Mutating a minibinder against a DUF2262 domain-containing protein

The target was a DUF2262 domain-containing protein from Capnocytophaga, possibly a single domain of it, and the starting design was a 63-residue, three-helix minibinder. All structures and binding outcomes here came from computation, not measurement.

Target sequence: MSNYQFSKEDGIAISTKEVYLKNLHQNAFIWVYTENENFNDFSPKQKVAFEEFLNTENALEQIKEKTKSYYDYLLAQKRIKQQENDSFELDFEAIALPSQAENPKNIVFVLANTNWLLANSKFYMELEIRFENGILMHICELSGEYIFPQ

Starting binder sequence: MTKAEEITEKVFDMFDDGSTKKEVNNRLLVFRVLNAGDPFLVDVYYILKDIMAFLFKLAGRDN

Predicted complex (target, then binder):
Amino acid sequence: MSNYQFSKEDGIAISTKEVYLKNLHQNAFIWVYTENENFNDFSPKQKVAFEEFLNTENALEQIKEKTKSYYDYLLAQKRIKQQENDSFELDFEAIALPSQAENPKNIVFVLANTNWLLANSKFYMELEIRFENGILMHICELSGEYIFPQ
Amino acid sequence: MTKAEEITEKVFDMFDDGSTKKEVNNRLLVFRVLNAGDPFLVDVYYILKDIMAFLFKLAGRDN
């Protein structure tokens, strides 16, 4: 039984079980973009990128800081009202690794969503977060809007 | 089959085969990411997400 299920049509292998991500303090699935139908384990380059990401101990803090900066932007734009009881939850769904052939910068994507309770309304975003060589490069909504850098 | 028909069949098969809500949501998120540039398929994603959430709730499998 493989640790991954491969989709030839989509060019992706998805882990059959969640993996605990120590730097994010949550379990998530692993996605690997690949054309290898027999994919079952990381290449050396993929392992390096994944391990470098996990060793980025401030990843969660950086993601939270940048999403909070977006909240401050929304306040400045008067698109929301400030409340003391606003809630900022992040759910991490997956870590995605590019194919080994196209990852010279150890790129890792984090797929996340928010369920922010802002002034008694929900503010839901599905996020793609890009790290390069363990450095947070950008966060965007899946519709293509960047929330970092703004 | 169309992409909409394929993902629909896939997630219903997953549900029938005993997959968890999180596993189904993960597969739907893959579909969302790969089809982010197609507004029709993005709509399909949100419709299926709601349908599957409802099915998990009716089956008592929504945790």

The binder laid its second helix across the target's strands, with Asn26, Leu29, Val30 and Val33 gathered around target Trp31. Acidic target residues bordered this patch: Glu18 paired with binder Lys22, Asp10 with binder Arg27, and Glu126 with binder Arg32 and, from the third helix, Tyr45, Tyr46 and Lys49. Each variant was built on the best design so far, the baseline, and compared with it.

It was through E6K, N25D and G37K that the binder was first modified, and its predicted affinity rose. Binder Glu6, in the first helix, had sat close to target Glu9, and lysine plausibly relieved that repulsion, though it formed no steady contact. Neither position 25 in the second helix nor position 37 in the following loop held the target before or after. No mutation could be credited alone, and all three entered the baseline.

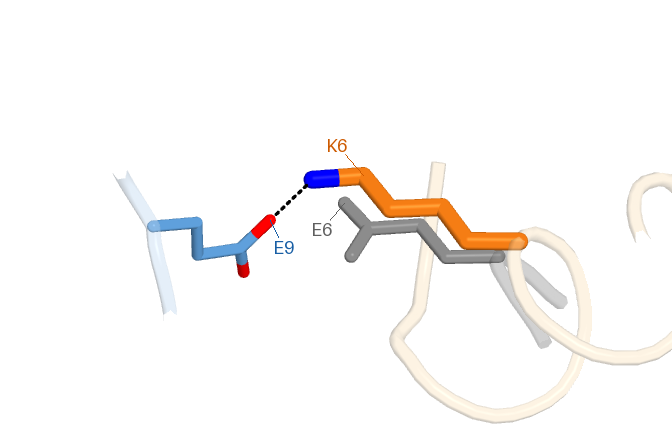
E6K beside target Glu9, with the old side chain gray, the new one orange and the target blue. The close-ups each come from a single predicted structure, whose polar contacts are dashed; the text counts only contacts that most of the models share.

M14L and S19A rendered the binder more potent in its predicted binding. Position 14 in the first helix and position 19 in the next loop had no steady hold on the target in either form, so contacts did not explain the gain. Both mutations were carried forward.

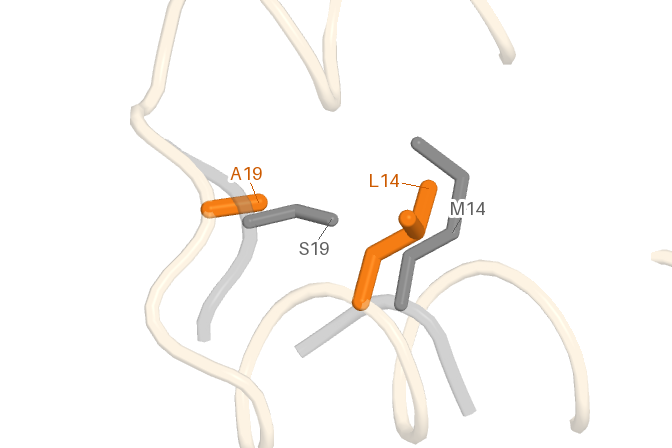
M14L and S19A, with no target residue near enough to be drawn.

The short version for K22F, L29F and R32A: likely much worse binding. No reliable bound arrangement emerged. In the baseline, binder Lys22 formed a salt bridge with target Glu18 and hydrogen bonds to the backbone of target Asn27 and Phe92, which phenylalanine could not supply. Binder Leu29 lay against target Trp31, Glu93 and Leu111, where a ring may have fitted poorly, and alanine lacked the reach of binder Arg32 toward target Leu142. The baseline stood.

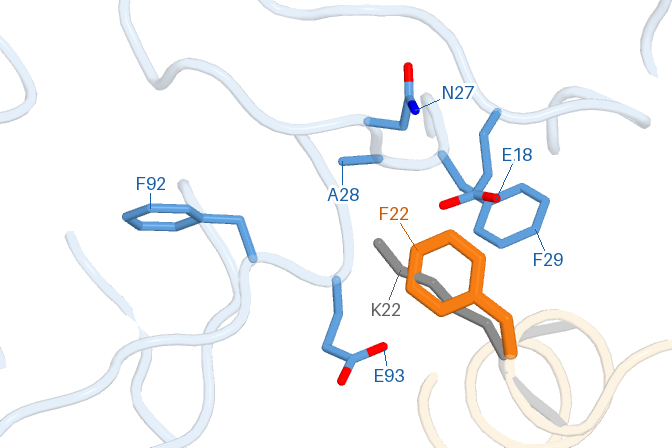
K22F, overlaid on the earlier pose, near target Glu18, Asn27 and Phe92.

Carrying K22E and E23Y, the binder was predicted to attach far less firmly. It could not be placed with confidence and was dropped. Reversing the charge of binder Lys22 would have set an acid against target Glu18, a likely repulsion. Tyrosine also replaced binder Glu23, which had rested on target Phe29, and any benefit from pairing those rings went unseen.

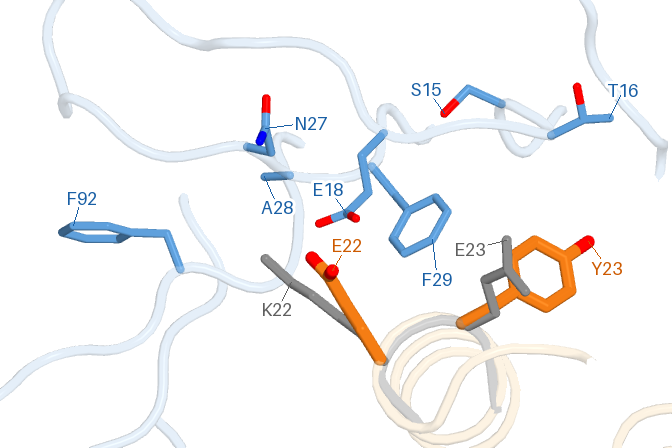
K22E and E23Y, overlaid on the earlier pose, near target Glu18 and Phe29.

Per the calculations, E23A, N26M and K49R appeared to compromise binding severely. The bound position became uncertain, and the baseline was kept. Binder Asn26 had leaned on target Phe29 and hydrogen-bonded to target Trp31, a polar role that methionine fills poorly. Alanine shortened binder Glu23, also against that phenylalanine, while arginine preserved the charge of binder Lys49, which only grazed target Tyr124 and Glu126.

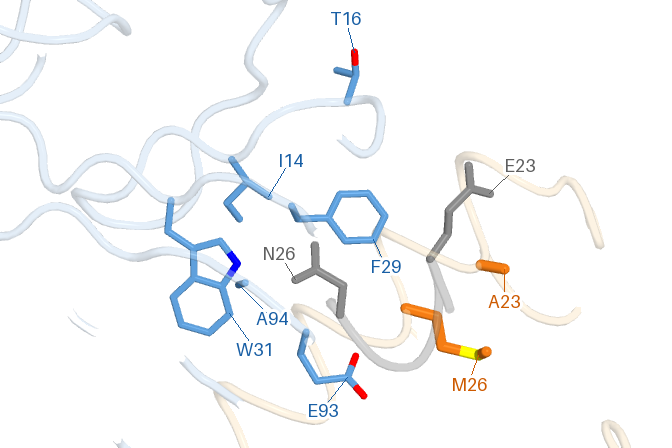
N26M and E23A, overlaid on the earlier pose, near target Phe29 and Trp31.

Once K10R, E23L and R32K were introduced, binding was expected to fall far below the baseline. No dependable complex was found, and the variant was discarded. Binder Lys10 had only brushed target Glu9, while binder Arg32 had lain along target Leu142. Both swaps kept their charge, so the loss may have reflected side-chain shape or the removal of binder Glu23 beside target Phe29.

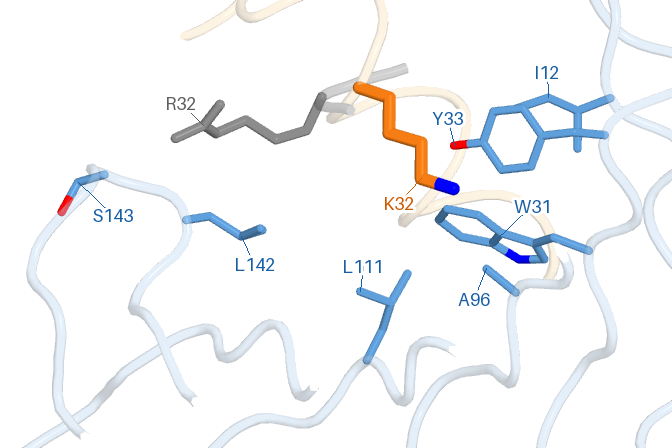
R32K, overlaid on the earlier pose, near target Leu142 and Ser143.

With L29Y, L34F and Y45E, the binder's predicted affinity fell sharply. Its placement was unresolved, and the baseline remained. Bulkier rings replaced binder Leu29, beside target Trp31, and binder Leu34, against target Asp10 and Ile12, possibly crowding both sites. Binder Tyr45 had rested on target Glu126 and hydrogen-bonded to it, whereas glutamate would have brought a like charge.

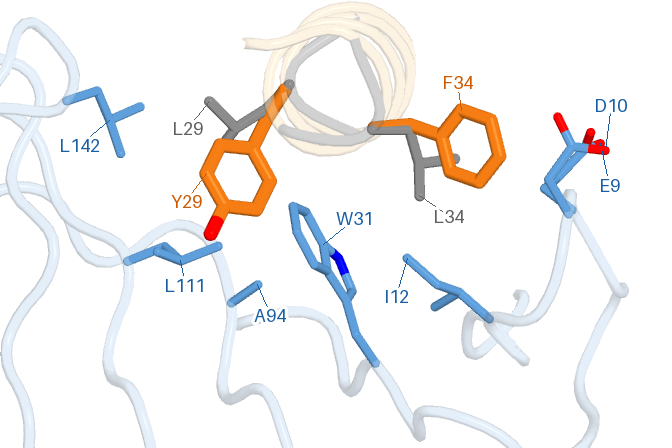
L34F and L29Y, overlaid on the earlier pose, near target Asp10, Ile12 and Trp31.

T2S, R27Q and A36P made the binder a stronger partner in the prediction. Binder Arg27 had by then been paired with target Glu9, and glutamine gave up that salt bridge, merely skimming target Ile14. However, binder Lys6 now paired with target Glu9, binder Lys10 with target Asp10, and binder Asn26 settled against target Trp31. Binder Val30 and Leu34 lost their packing with target Ile14 and Ile12, respectively.

Removing the arginine may have freed the acidic loop for the first helix's lysines, although its effect was not isolated. In the binder's loops, the new Pro36 lightly touched target Leu142 and Ser143, and position 2 still made no steady contact. This variant became the baseline.

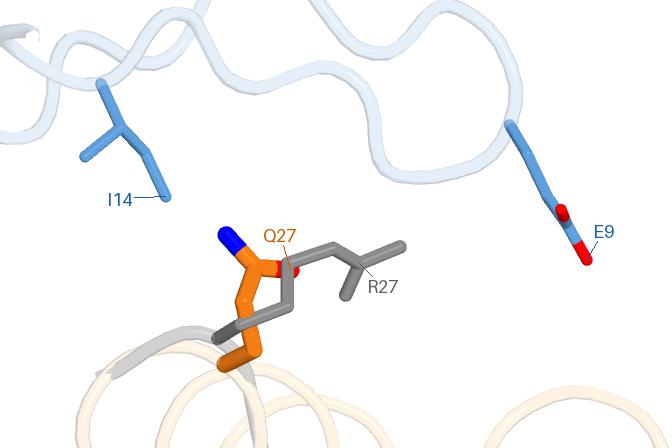
R27Q near target Glu9 and Ile14.

In short, E23K, L29F and Y46W likely meant much worse binding. The binder shifted on the target. Its Phe29 reached target Leu111 but lost the contact leucine had made with target Trp31. Binder Trp46 kept neither tyrosine's packing nor its hydrogen bond with target Glu126, and binder Lys23 lost glutamate's faint touch on target Thr16 and Phe29. The larger rings seemed a poor fit, and none of the mutations was kept.

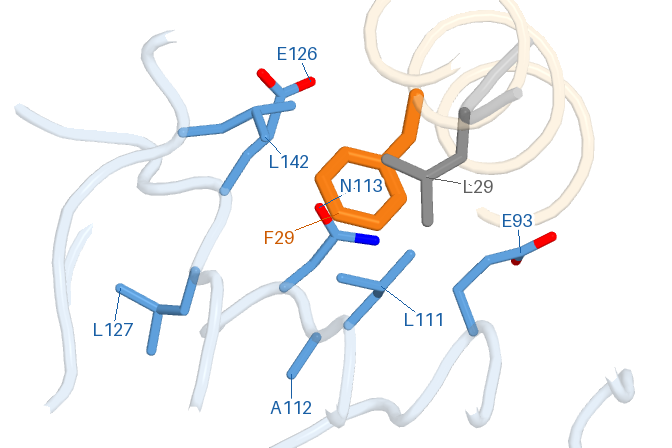
L29F near target Glu93, Leu111 and Glu126.

Bearing K6N, K22Y and R32V, the binder was expected to hold on far more weakly. It had no trustworthy placement and was set aside. Each mutation removed a positive partner for a target acid: binder Lys6 for Glu9, Lys22 for Glu18, and Arg32, in this baseline, for Glu126. Losing these salt bridges together was a plausible cause.

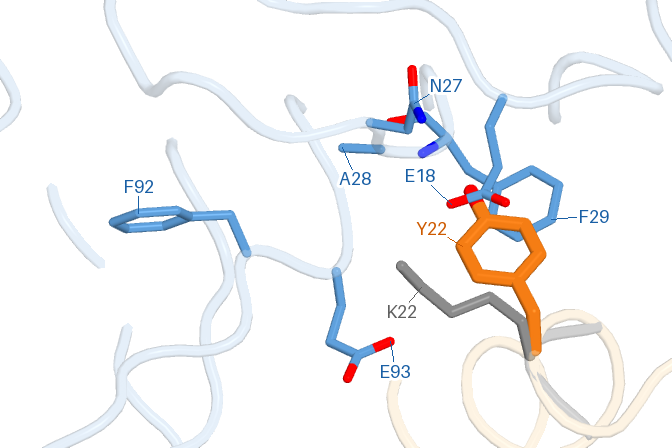
K22Y, overlaid on the earlier pose, near target Glu18 and Phe29.

According to the modelling, V30A, V33Y and P36K weakened binding greatly. Binder Tyr33 kept valine's contact with target Trp31, reached target Leu111 and Leu142, and hydrogen-bonded to target Glu128. Binder Lys49 also engaged target Tyr124, while binder Lys36 made only glancing contact. However, binder Ala30 no longer reached target Asp10, binder Lys10 lost its salt bridge there, and binder Asn26 lost its packing on target Trp31. The added contacts apparently did not repay these losses, and the baseline stayed.

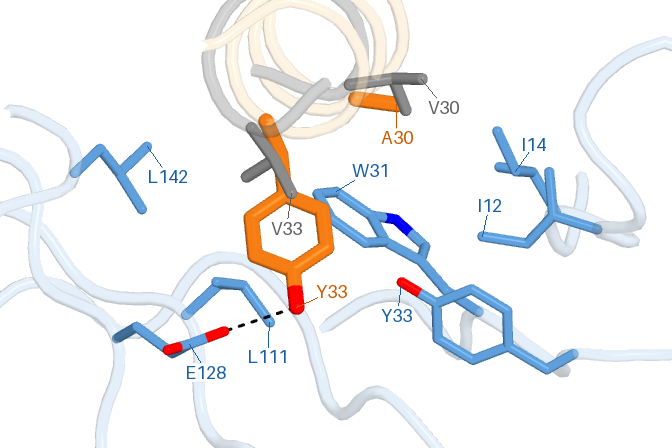
V33Y and V30A near target Trp31, Leu111, Glu128 and Leu142.

With K6W, E23K and Y45M in place, binding was expected to drop steeply from the baseline. No convincing complex formed, and the variant was dropped. Tryptophan could not replace the salt bridge from binder Lys6 to target Glu9, and methionine lacked the hydroxyl that binder Tyr45 offered target Glu126. Binder Glu23 had made little contact, so the effect of reversing its charge was unclear.

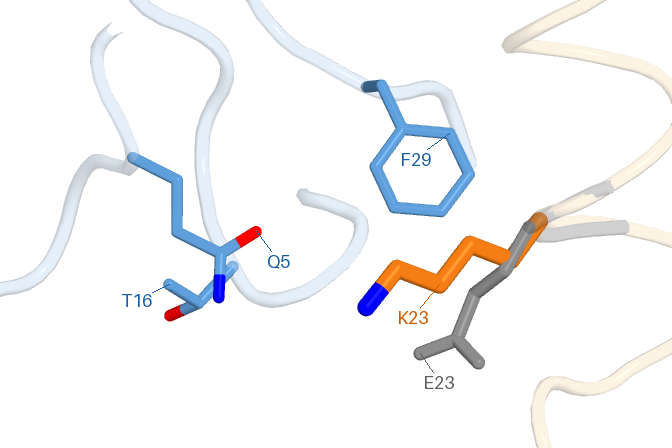
E23K, overlaid on the earlier pose, near target Thr16 and Phe29.

The binder was next modified through K6E and L34P, and its predicted affinity fell heavily. Binder Glu6 again faced the like charge of target Glu9. Proline removed the packing of binder Leu34 on target Asp10 and may have distorted the end of the second helix. Binder Lys10 and Arg32 also lost their salt bridges, although binder Lys49 gained contact with target Tyr124. The baseline was retained.

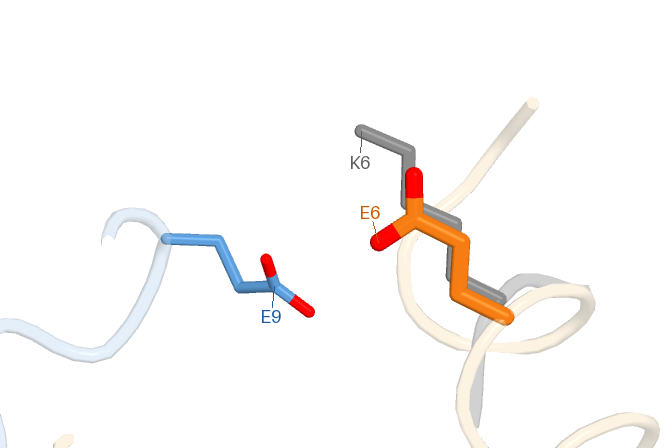
K6E beside target Glu9.

D25L, N26W and K49R left the binder far less potent by prediction. With no reliable placement, it was discarded. Binder Asp25 and Lys49 had only grazed target Glu93 and Asn113, respectively. Binder Asn26, however, fitted against target Phe29 and Trp31 and hydrogen-bonded to the latter, so tryptophan's bulk was the likeliest problem. As with N26M, the accompanying K49R could not be ruled out.

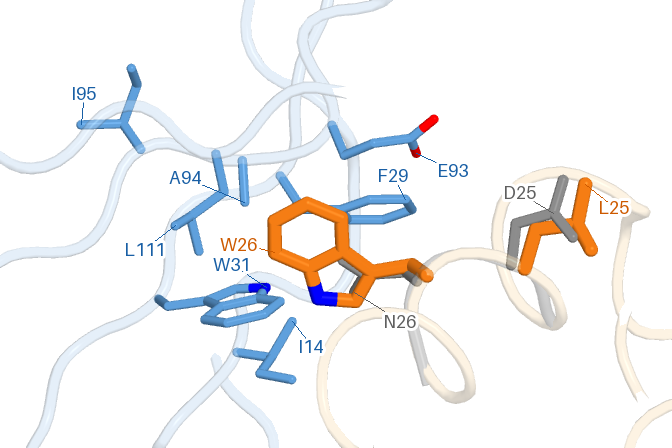
N26W and D25L, overlaid on the earlier pose, near target Phe29, Trp31 and Glu93.

The verdict on K6H, K22S and P36N: probably much worse binding. Binder His6 made a hydrogen bond to target Glu9 in place of a salt bridge, and binder Ser22, short and uncharged, scarcely reached target Glu18. Binder Asn36 touched the target as lightly as proline had, while binder Asn26 lost its packing on target Trp31. Neutral polar groups seemed poor substitutes for the lysines, and the baseline held.

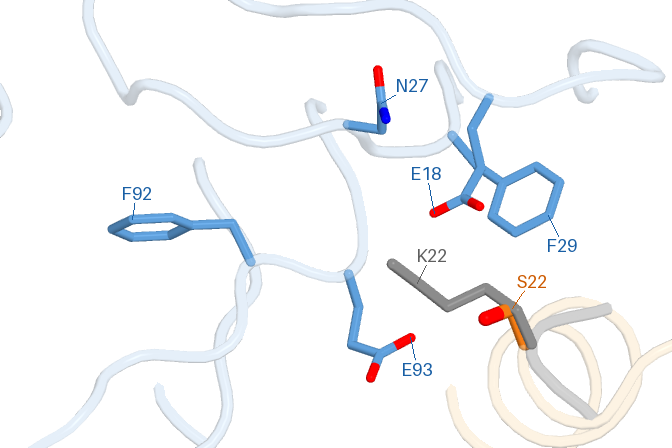
K22S near target Glu18, Phe29 and Glu93.

Carrying E23L and L34R, the binder was predicted to attach much less firmly. Its position was uncertain, and it was not kept. Arginine might have paired with target Asp10, but binder Leu34 already lay there and binder Lys10 already supplied a charge, so crowding or repulsion was possible. Leucine at binder position 23, near target Phe29, offered no visible compensation.

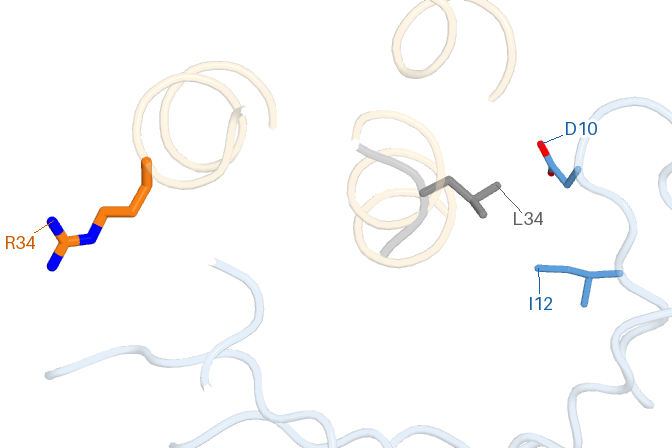
L34R, overlaid on the earlier pose, near target Asp10 and Ile12.

Per the predictions, K22E, E23R and Y45W appeared to damage binding badly. No credible complex emerged, and the baseline was unchanged. Binder Glu22 would again have faced target Glu18, and a positive charge next door at position 23 did not rescue it. Tryptophan also removed the hydroxyl through which binder Tyr45 could bond to target Glu126.

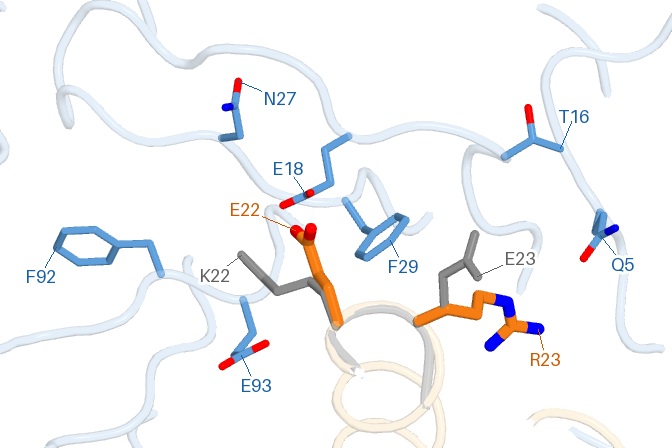
K22E and E23R, overlaid on the earlier pose, near target Thr16, Glu18 and Phe29.

The best design overall carried T2S, E6K, M14L, S19A, N25D, R27Q, A36P and G37K. It was predicted to bind far better than the start, with a confidently modelled interface.

Final binder sequence: MSKAEKITEKVFDLFDDGATKKEVDNQLLVFRVLNPKDPFLVDVYYILKDIMAFLFKLAGRDN

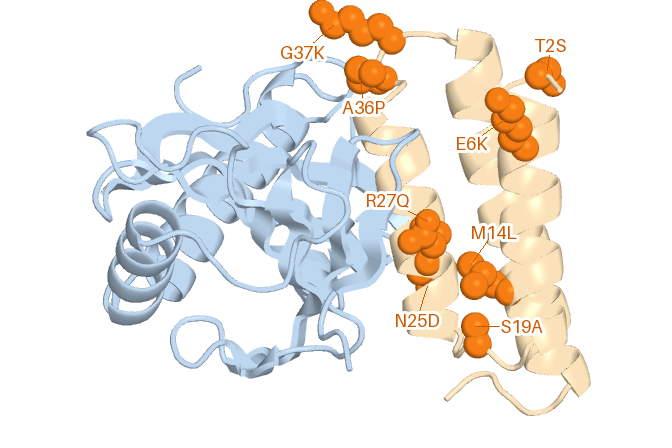
The final complex, with the target pale blue, the binder pale orange and side chains that differ from the start as orange spheres.

For this target, the predictions favored a compact centre with a positively charged rim. Around target Trp31, they favored a small hydrogen-bonding side chain at binder Asn26 and aliphatic ones at Leu29, Val30 and Val33, with Leu34 against target Asp10. At the rim, binder Lys6, Lys10, Lys22 and Arg32 paired with target Glu9, Asp10, Glu18 and Glu126, respectively, and binder Tyr45 and Tyr46 offered rings and hydroxyls to target Glu126.

The predictions disfavored large rings in the centre, proline within the second helix, replacement of either tyrosine, and acidic or neutral substitutes for the rim's positive charges. Every variant that replaced binder Glu23 also fared poorly, despite its light contact. Because mutations always came in groups, these preferences remain inferences, but the predicted gains came from changes at or away from the edge of the interface that left its central residues in place.